Designing a nanobody against a DUF2239 domain-containing protein

The starting design was a nanobody (VHH) modelled with its CDR loops and part of its framework against a DUF2239 domain-containing protein from Pseudomonadota. All structures and binding effects described here were predicted by computation and are not experimental findings.

Target sequence: MNDPLKAPHALFEGSWLLVRGELRDVVREAVARAGTGADGRPLLLLDDRSGQSVDLDLRGDAAQVLERLRARFPPADAAAVPATRERGRPRLGVVAREVTLLPRHWEWLAAQPGGASAALRRLVEQARRADDGAGDLRQRREAQYRAMLALAGDLPGFEDASRALFAGDAAGFAAHLRQWPGDVGNYLASLSANDAG

Starting nanobody: EVQLQESGGGLVQAGGSLRLSCAASGSTFSDNTVGWYRQAPGKQREVVAVISANGETYYVDSVKGRFTISRDNAKNTVYLQMNSLKPEDTAVYYCNVRNFTDGYREEWGKGTLVTVSS

Folding the sequences together gives this model.
Amino acid sequence: MNDPLKAPHALFEGSWLLVRGELRDVVREAVARAGTGADGRPLLLLDDRSGQSVDLDLRGDAAQVLERLRARFPPADAAAVPATRERGRPRLGVVAREVTLLPRHWEWLAAQPGGASAALRRLVEQARRADDGAGDLRQRREAQYRAMLALAGDLPGFEDASRALFAGDAAGFAAHLRQWPGDVGNYLASLSANDAG
Amino acid sequence: EVQLQESGGGLVQAGGSLRLSCAASGSTFSDNTVGWYRQAPGKQREVVAVISANGETYYVDSVKGRFTISRDNAKNTVYLQMNSLKPEDTAVYYCNVRNFTDGYREEWGKGTLVTVSS
């Protein structure tokens, strides 16, 4: 259901952000600059969500480039997948299972609001959310690293910034970003805005 | 929110000069990248010049040496000094601000027309 041409992307020339927005619009800008014979630094197209660079064949007009680009994405049609077996019968509500805990665990759970069963459900949901949060953080750090390598891999301080990023040193990472030219530092910081907020 | 107001456009003969201004209200430019873009009739909007929060500048090759972007953070204003104007510089010029503080936000002015006659 997601249109890959609507995914957020950024177009850089050297250290300068030229346009940021949907992939289709960013590609149109990239083609327009190639068509005008601009002699600037090489263009770099980045996926904001993954940090990956996108290698495009910019020959022709924007419609031709977008057509080739769209052909690279898998079709949205699920007809190539065999008719799915219905997963077993839907699970509705809670399901009872026997669990064994230490006596002190039962005593503590029973004293919680709503009793042991409700307390245990809250704890399990809490643990699940923490795991999802950790996974999301790792993906964001990896996206930041990929974008950083593409934009700043040859710049002074890259290795120190990389160490700060993976150590979770937010203040140190931000300090390194501020040393980089143009829009590089601010763009990379924007990829971690969820962490700042 | 940032609101942008361009001024300084008009009609000028080739070889002449104009100075565009972009004033912001509601917020400051100091941590933002600010740029000038232009759109000629029937063409896509293109970047002209950009200035970072640190004062670093970028110019498209066709205007290098002729145009100068500058900022005055105390007045919350960015300028584009356009010298040695050519007919191909004729376009609507737009001010653009990029806010990176809470992710990415972009604001555009309404544009000011520059016409360069031969």
């Amino acid at each position: 259901m997601n249109d890959p041409l609507k995914a957020p992307h950024a177009l850089f020339e050297g250290s300068w952000l030229l346009v940021r927005g949907e992939l289709r619009d960013v590609v149109r800008e990239a083609v327009a600059r190639a068509g005008t014979g601009a002699d600037g630094r090489p263009l770099l197209l980045l996926d904001d969500r993954s940090g990956q660079s996108v290698d495009l064949d910019l020959r022709g007009d924007a419609a031709q480039v977008l057509e080739r680009l769209r052909a690279r994405f898998p079709p949205a049609d699920a007809a190539a997948v065999p008719a799915t077996r219905e997963r077993g019968r839907p699970r509705l509500g809670v399901v009872a299972r026997e669990v064994t805990l230490l006596p002190r665990h039962w005593e503590w759970l029973a004293a919680q609001p709503g009793g042991a069963s409700a307390a245990l459900r809250r704890l399990v949901e809490q643990a699940r959310r923490a795991d999802d949060g950790a996974g999301d953080l790792r993906q964001r750090r990896e996206a930041q690293y990929r974008a950083m390598l593409a934009l700043a891999g040859d710049l002074p301080g890259f290795e120190d910034a990389s160490r700060a990023l993976f150590a979770g040193d937010a203040a140190g990472f931000a300090a390194h970003l501020r040393q980089w030219p143009g829009d590089v530092g601010n763009y990379l910081a924007s990829l971690s805005a969820n962490d700042a907020g | 929110e940032v609101q942008l107001q361009e001024s300084g456009g008009g009609l000028v003969q080739a070889g002449g000069s104009l100075r565009l201004s972009c004033a912001a209200s509601g917020s400051t430019f100091s941590d933002n990248t600010v740029g000038w873009y232009r759109q000629a009739p029937g063409k896509q909007r293109e970047v002209v010049a950009v200035i970072s929060a640190n004062g670093e500048t970028y110019y498209v090759d066709s205007v290098k040496g002729r145009f100068t972007i500058s900022r005055d953070n105390a007045k919350n204003t960015v300028y584009l000094q356009m010298n040695s104007l050519k007919p191909e510089d004729t376009a609507v010029y737009y001010c653009n601000v990029r806010n990176f503080t809470d992710g990415y936000r972009e604001e555009w002015g309404k544009g000011t027309l520059v016409t360069v006659s031969s």

Residues are numbered sequentially along each chain, without an antibody numbering scheme. The binder lay across the target's strand residues Glu13, Trp16, Leu17, Leu18 and Arg20, a loop around Pro181, and a helix bearing Asp183, Asn186 and Tyr187. CDR2 gathered around target Trp16, CDR3 covered Leu17, and CDR1 reached Asp183. Each round made replacements in the current lead, the best design so far, and was judged against it.

Round 1. Val50Pro in CDR2 was combined with Arg98Ser in CDR3. Val50 had rested on target Trp16, while Arg98 had lain against Leu17, hydrogen-bonded to the backbone of Leu17 and Leu18, and formed a salt bridge with Asp183. Introducing the pair greatly decreased predicted affinity, and the starting design remained the lead. No reliable binding mode emerged. Serine lacks arginine's reach and charge, and proline can distort a strand, so either could have been responsible.

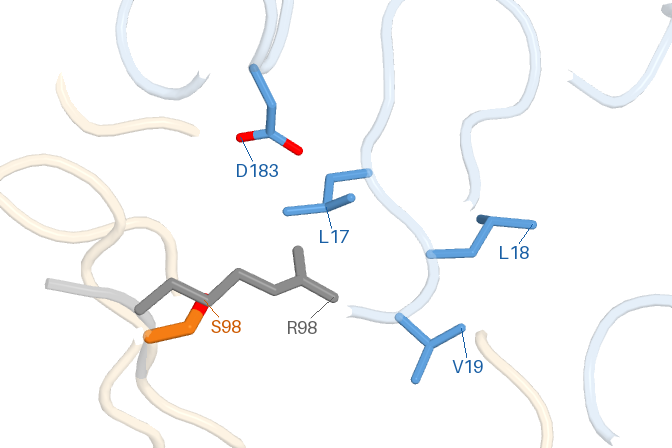
Arg98Ser beside target Leu17, Leu18 and Asp183, with the old side chain in gray, the new one in orange and target residues in blue. Throughout, dashed lines are the polar contacts of just the one model drawn; only those that persist from model to model count as bonds in the text.

Round 2. Arg98Leu alone replaced the binder arginine that linked the target's strand to Asp183. The prediction: a much worse binder, which was discarded. Again the model could not place the nanobody with confidence. Leucine offers nonpolar bulk but neither charge nor side-chain hydrogen bonds, which suggested that arginine's polar tip was what this site needed.

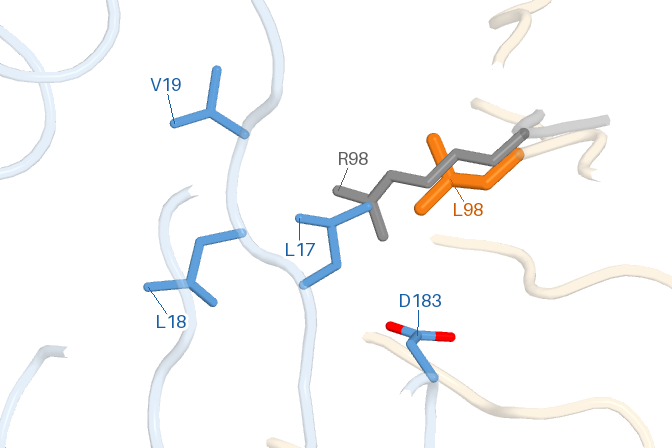
Arg98Leu with target Leu17, Leu18, Val19 and Asp183.

Round 3. Thr101Ala and Asp102Ser were made together in CDR3. Thr101 had no lasting contact with the target, and Asp102 only grazed its Ala193. The variant was predicted to be affinity-enhancing and became the current lead. Neither new residue engaged the target steadily. Elsewhere, binder Val47 met target Leu18 and binder Gln44 bonded to the backbone of Asp25, although binder Glu46 approached the like-charged Glu29 and Phe100 left target Tyr187. An indirect effect on the loop was plausible, but neither replacement could be credited alone.

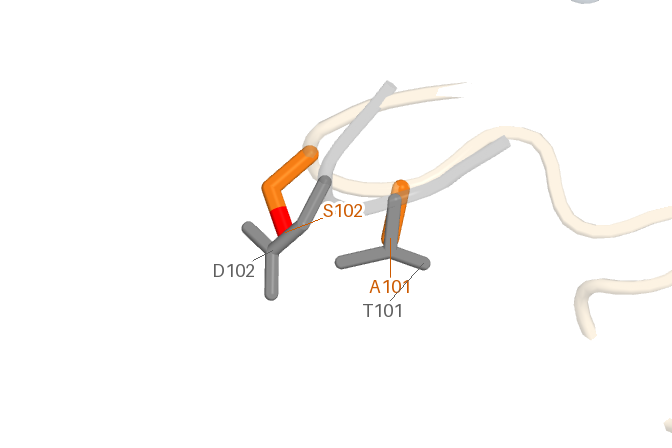
Thr101Ala and Asp102Ser, with the old binder laid onto the new pose and no target residue near enough to draw.

Round 4. Tyr58Gln in CDR2 was paired with Tyr104His in CDR3. Tyr58 had hydrogen-bonded to target Glu13 and Arg33 and leaned on Glu13, Trp16 and Leu18; Tyr104 had lain against Arg20 and Ser190. Introducing these replacements sharply lowered computed affinity, so they were dropped. No dependable complex was obtained. Shrinking aromatic side chains in separate parts of the interface may have removed too much packing, though their shares could not be separated.

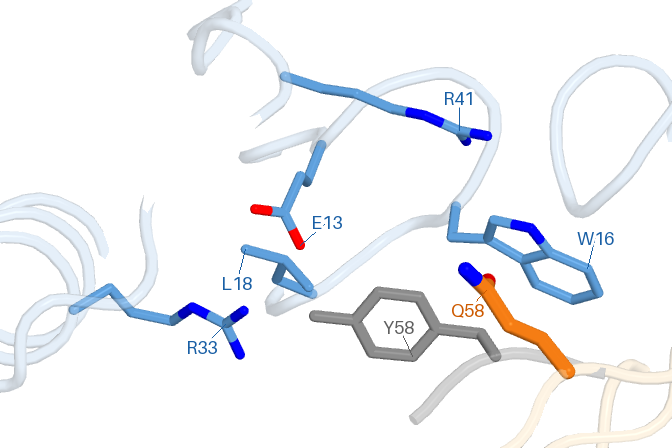
Tyr58Gln with target Glu13, Trp16, Leu18, Arg33 and Arg41.

Round 5. Asn99Ile changed a CDR3 residue that had only brushed target Asn186. The modelled result: a better binder, and the new lead. Ile99 made no persistent contact, but the nanobody shifted. The backbone of binder Asp31 bonded to target Asn186, Thr33 settled against Asp183, and Ser52 met Gly182. The framework hydrogen bonds from Tyr37 and Gln44 disappeared, as did the unfavorable approach of Glu46 to target Glu29. Isoleucine favors an extended backbone and may have helped position its neighbors, Arg98 and Phe100.

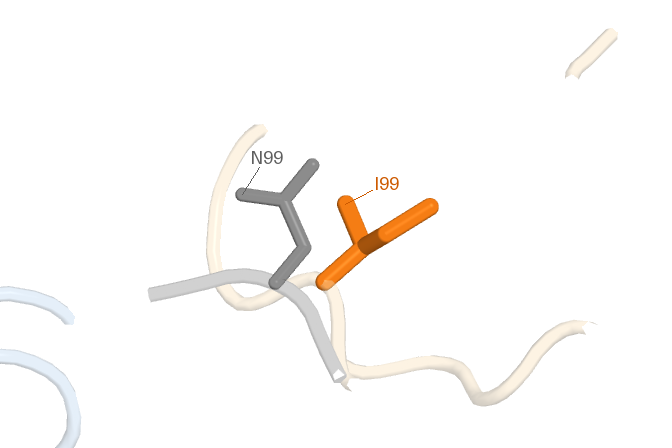
Asn99Ile, with the old binder laid onto the new pose and no target residue within drawing range.

Round 6. Asn54Asp altered a CDR2 residue that had hydrogen-bonded to the backbone of target Trp180. This variant was predicted to be strongly affinity-lowering and was not kept. Its position on the target was uncertain. Aspartate has nearly the shape of asparagine, but its side chain is negative and cannot donate a hydrogen bond, probably a poor match for a backbone carbonyl.

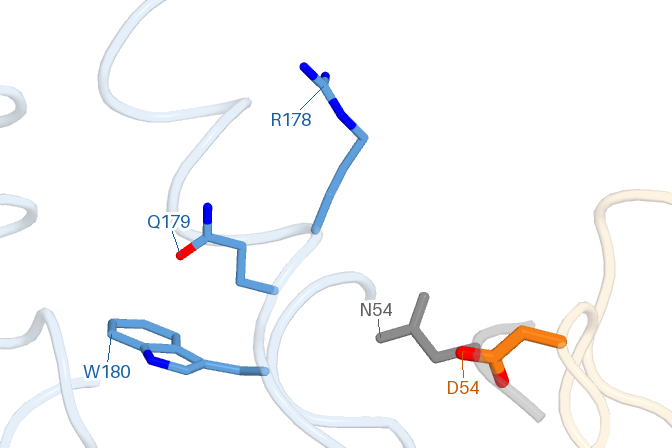
Asn54Asp beside target Arg178, Gln179 and Trp180.

Round 7. Phe100Asn replaced a CDR3 ring that had spanned target Leu17, Asp183, Asn186, Tyr187 and Ser190. Introducing it greatly decreased predicted affinity, and the lead stood. Asn100 packed only against Asn186. The binder moved, gaining contacts with target Leu18 and Glu13 but surrendering those that Asp31, Thr33 and Ser52 had acquired in round 5. A small amide apparently could not cover the surface between strand and helix.

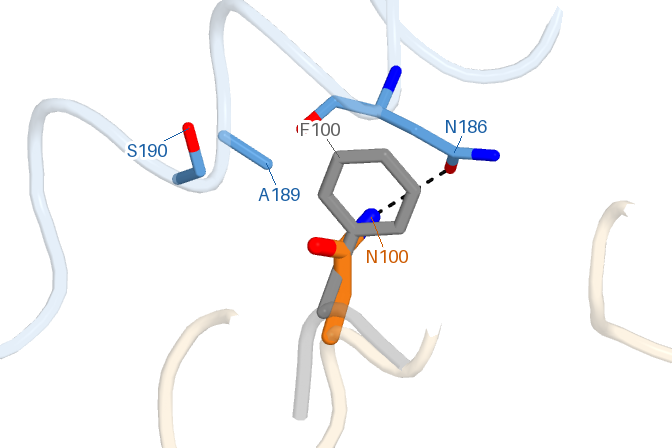
Phe100Asn near target Asn186, Ala189 and Ser190, with the old binder laid onto the new pose.

Round 8. Ile51Val shortened a CDR2 side chain that had no regular contact with the target. The prediction: essentially no change in binding, so Ile51 stayed. Valine also remained out of contact. Both residues are hydrophobic and branch at the beta carbon, so they probably supported the loop similarly.

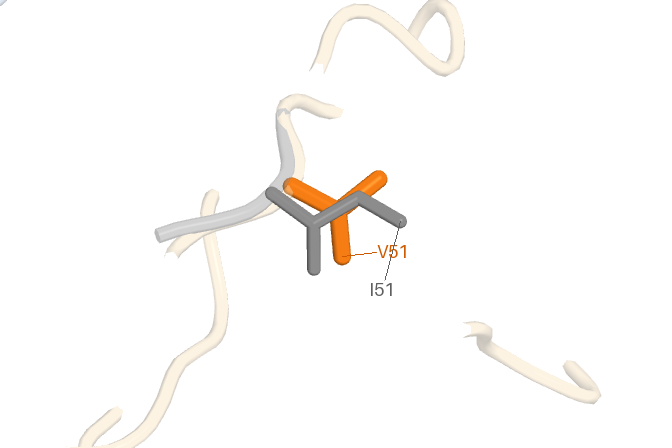
Ile51Val, with no target residue close enough to be drawn.

Round 9. Thr33Lys in CDR1 accompanied Val50Met in CDR2. Binder Thr33 had touched and hydrogen-bonded to target Asp183, and Val50 had rested on Trp16. The variant was computed to be strongly affinity-lowering and was set aside. Lys33 formed a salt bridge with Asp183, bonded to the backbone of Leu17 and touched Trp16, as did Met50. However, the binder shifted, and its links to target Asn186, Gly182 and Trp180 from Asp31, Ser52 and Asn54 broke. One or both longer side chains may have displaced it, at a cost the new salt bridge did not repay.

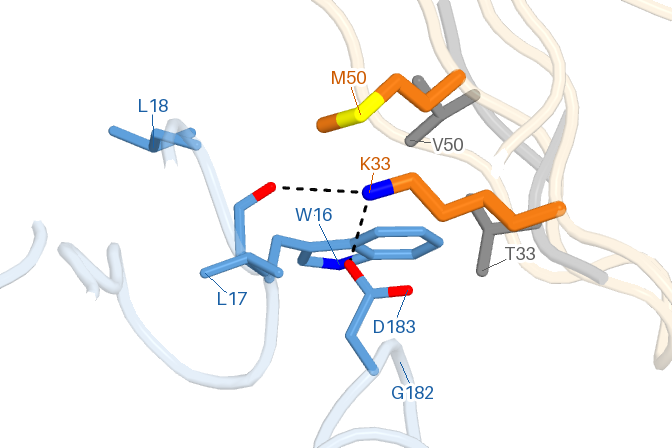
Thr33Lys and Val50Met with target Trp16, Leu17, Leu18, Gly182 and Asp183.

Round 10. Ile51Leu exchanged the binder's noncontacting isoleucine for its isomer. Introducing leucine decreased predicted affinity, and it was not retained. Leu51 made only glancing contact with target Trp16, which did not explain the loss. Since valine had been tolerated, beta branching may have mattered to the shape of CDR2.

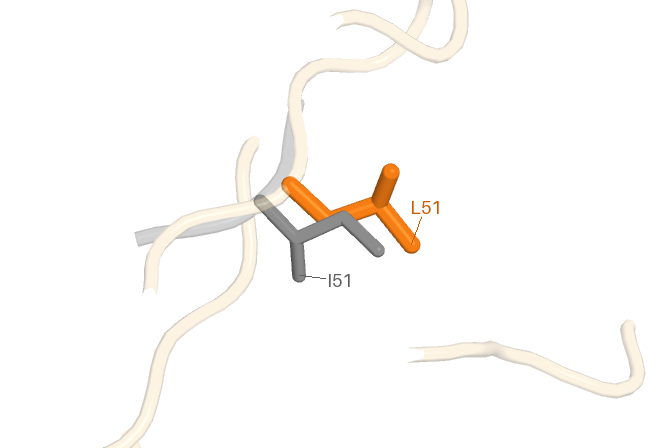
Ile51Leu, with no target residue near enough to appear.

Round 11. Tyr58His was combined with Tyr104Val. In the current lead, Tyr58 lay against target Trp16 and Arg41 and hydrogen-bonded to Asp39, while Tyr104 covered Leu17 and Arg20. The modelled outcome: a much worse binder, leaving the lead unchanged. No trustworthy placement was found. As in round 4, both tyrosines had given way to smaller residues, so lost reach or packing at either site could have been the cause.

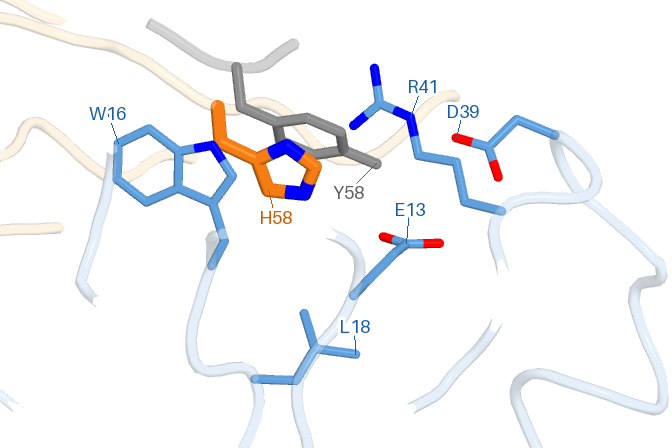
Tyr58His with target Glu13, Trp16, Leu18, Asp39 and Arg41.

Round 12. Tyr58Arg changed only the CDR2 tyrosine that contacted target Trp16, Asp39 and Arg41. This variant was predicted to be affinity-enhancing and took over as lead. Arg58 kept the packing on Trp16 and formed a salt bridge with Glu13, despite lying near the target's positive Arg33. Binder Thr33 lost its packing on Asp183 but kept its hydrogen bond. Arginine probably suited the site because it could both lie along the tryptophan and reach the acid. Tyrosine was thus dispensable here, which raised, without proving, the possibility that losing Tyr104 had hurt in rounds 4 and 11.

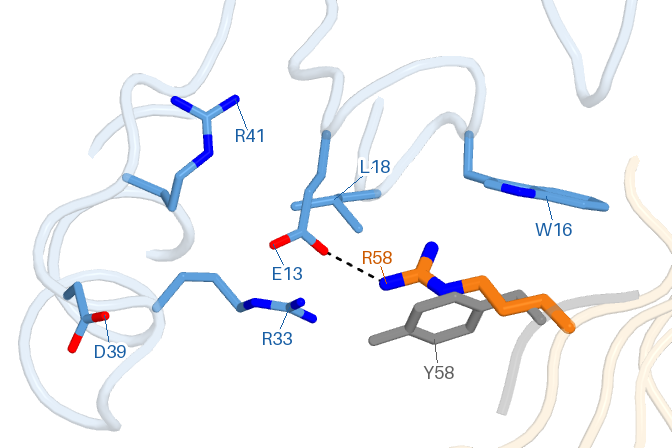
Tyr58Arg with target Glu13, Trp16, Leu18, Arg33, Asp39 and Arg41.

Round 13. Ile99Pro replaced the CDR3 isoleucine, which had no stable target contact. Introducing proline greatly reduced computed affinity, so Ile99 remained. Pro99 just skimmed target Asn186. Binder Asp31 traded its backbone bond to Asn186 for a salt bridge with Arg178, and Thr33 and the backbone of Arg98 bonded to Asn186 instead. Meanwhile, Phe100 came away from target Leu17 and Asp183. Proline's constrained backbone probably misplaced this neighboring ring.

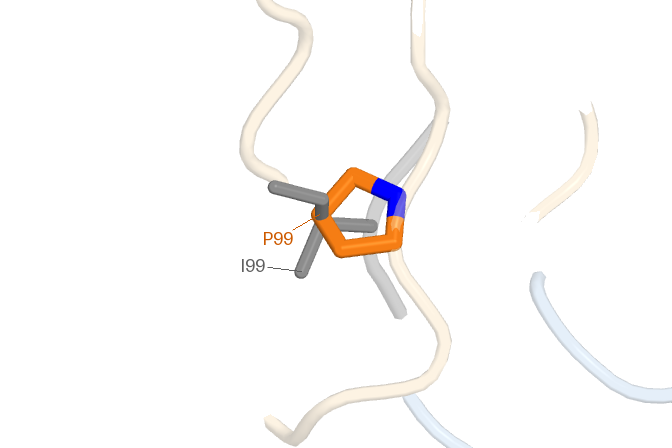
Ile99Pro, with the old binder laid onto the new pose and no target residue close enough to show.

Round 14. Asn54Asp was tried again, now in the lead carrying Arg58, where Asn54 still bonded to the backbone of target Trp180. The prediction: a worse binder, also discarded, though the drop was smaller than in round 6. Asp54 lost the hydrogen bond and only brushed target Arg178, Trp180, Pro181 and Gly182, while binder Thr33 regained its packing on Asp183. A loss in both backgrounds supported the need for a donor here.

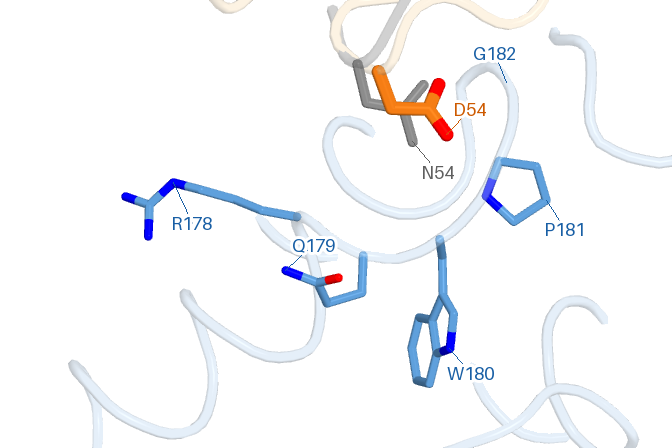
Asn54Asp beside the target stretch from Arg178 to Gly182.

Round 15. Phe100Leu put an aliphatic side chain in place of the binder ring covering target Leu17, Asp183, Asn186, Tyr187 and Ser190. The variant was predicted to be affinity-lowering, and Phe100 was kept. Leu100 held on to Leu17, Asn186 and Tyr187 but missed Asp183 and Ser190. Hydrophobicity alone seemed insufficient to replace a broad, flat ring.

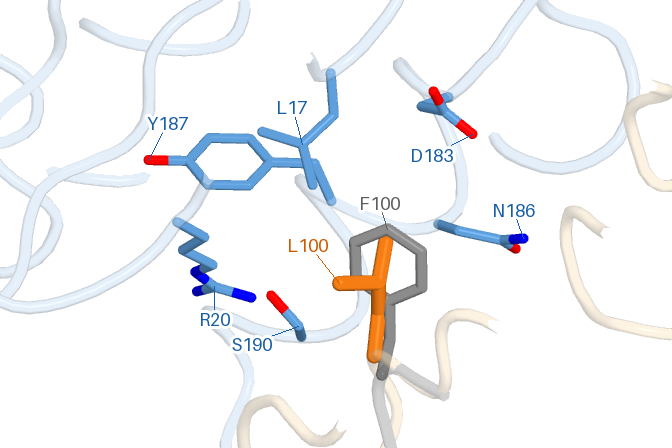
Phe100Leu with target Leu17, Arg20, Asp183, Asn186, Tyr187 and Ser190.

Round 16. Ser52Leu enlarged a CDR2 residue nestled against target Trp16 and Gly182. Introducing it sharply decreased modelled affinity, and the lead was retained. Leu52 touched the same residues, but the nanobody moved. Despite new contacts from binder Val47 and Arg98, it lost the Asn54 bond to target Trp180, the Glu56 packing on Trp16 and the Arg58 salt bridge with Glu13. The space was probably too tight for leucine.

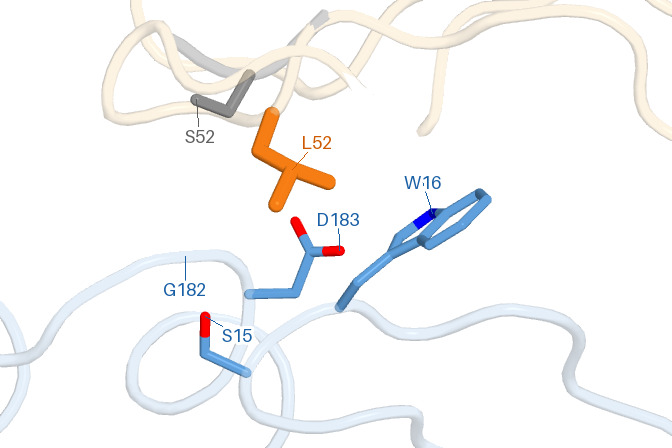
Ser52Leu with target Ser15, Trp16, Gly182 and Asp183, the old binder laid onto the new pose.

Round 17. Phe100His placed a smaller, polar ring where the binder's phenylalanine bridged target Leu17 and the helix from Asp183 to Ser190. The computed result: about the same binding, so Phe100 stayed. His100 packed on Asn186 and Tyr187 and hydrogen-bonded to Arg20, while binder Thr33 again rested on target Asp183. These gains may have offset the narrower coverage. Together with the asparagine and leucine results, this suggested a preference for an aromatic ring.

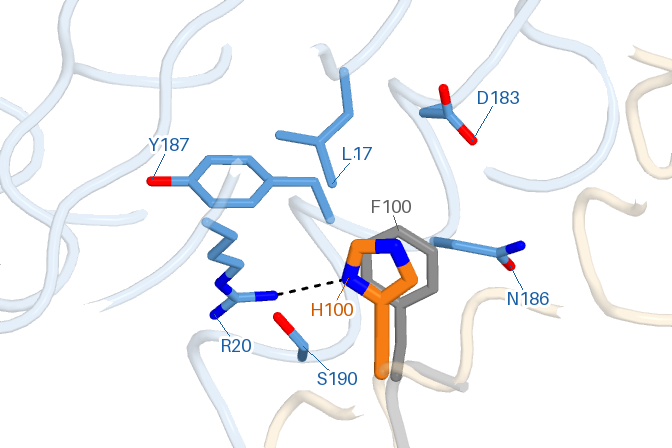
Phe100His with target Leu17, Arg20, Asp183, Asn186, Tyr187 and Ser190.

The best design overall was the lead from round 12, carrying Tyr58Arg, Asn99Ile, Thr101Ala and Asp102Ser. It was predicted to bind far better than the start, with moderate confidence in the modelled interface.

Final nanobody: EVQLQESGGGLVQAGGSLRLSCAASGSTFSDNTVGWYRQAPGKQREVVAVISANGETRYVDSVKGRFTISRDNAKNTVYLQMNSLKPEDTAVYYCNVRIFASGYREEWGKGTLVTVSS

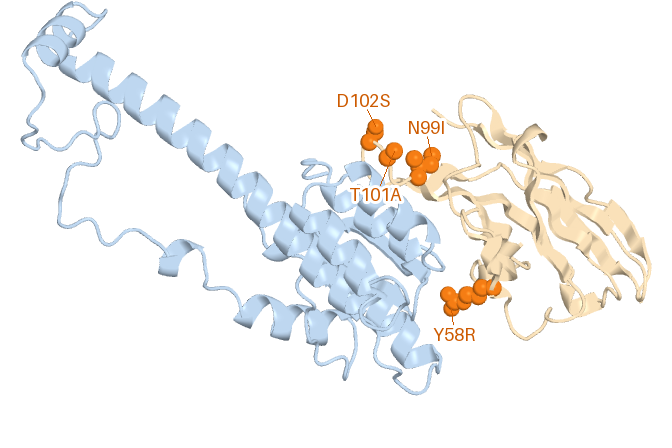
The whole final complex, with the target in pale blue, the binder in pale orange and side chains that differ from the start as orange spheres.

For this target, the predictions favored a binder that gripped both the strand around Trp16 and Leu17 and the loop and helix from Trp180 to Ser190. In CDR3, they favored Arg98 to join the target's strand backbone to Asp183, and an aromatic ring, phenylalanine or histidine, at 100. Tyr104 covered target Leu17 and Arg20, although it was never changed alone. In CDR2, they favored small Ser52 beside target Trp16 and Gly182, the donor Asn54 for the Trp180 backbone, and long, positive Arg58 for Trp16 and Glu13. Binder Val50 and Glu56 completed the packing around Trp16, while Thr33 and the backbone of Asp31 held target Asp183 and Asn186.

Away from direct contact, the predictions favored a beta-branched residue at binder position 51, isoleucine at 99, and Ala101 with Ser102 as a pair. They disfavored leucine at 98, asparagine or leucine at 100, aspartate at 54, proline at 99, added bulk at 52 or at 33 and 50 together, and shrinking 58 and 104 at once.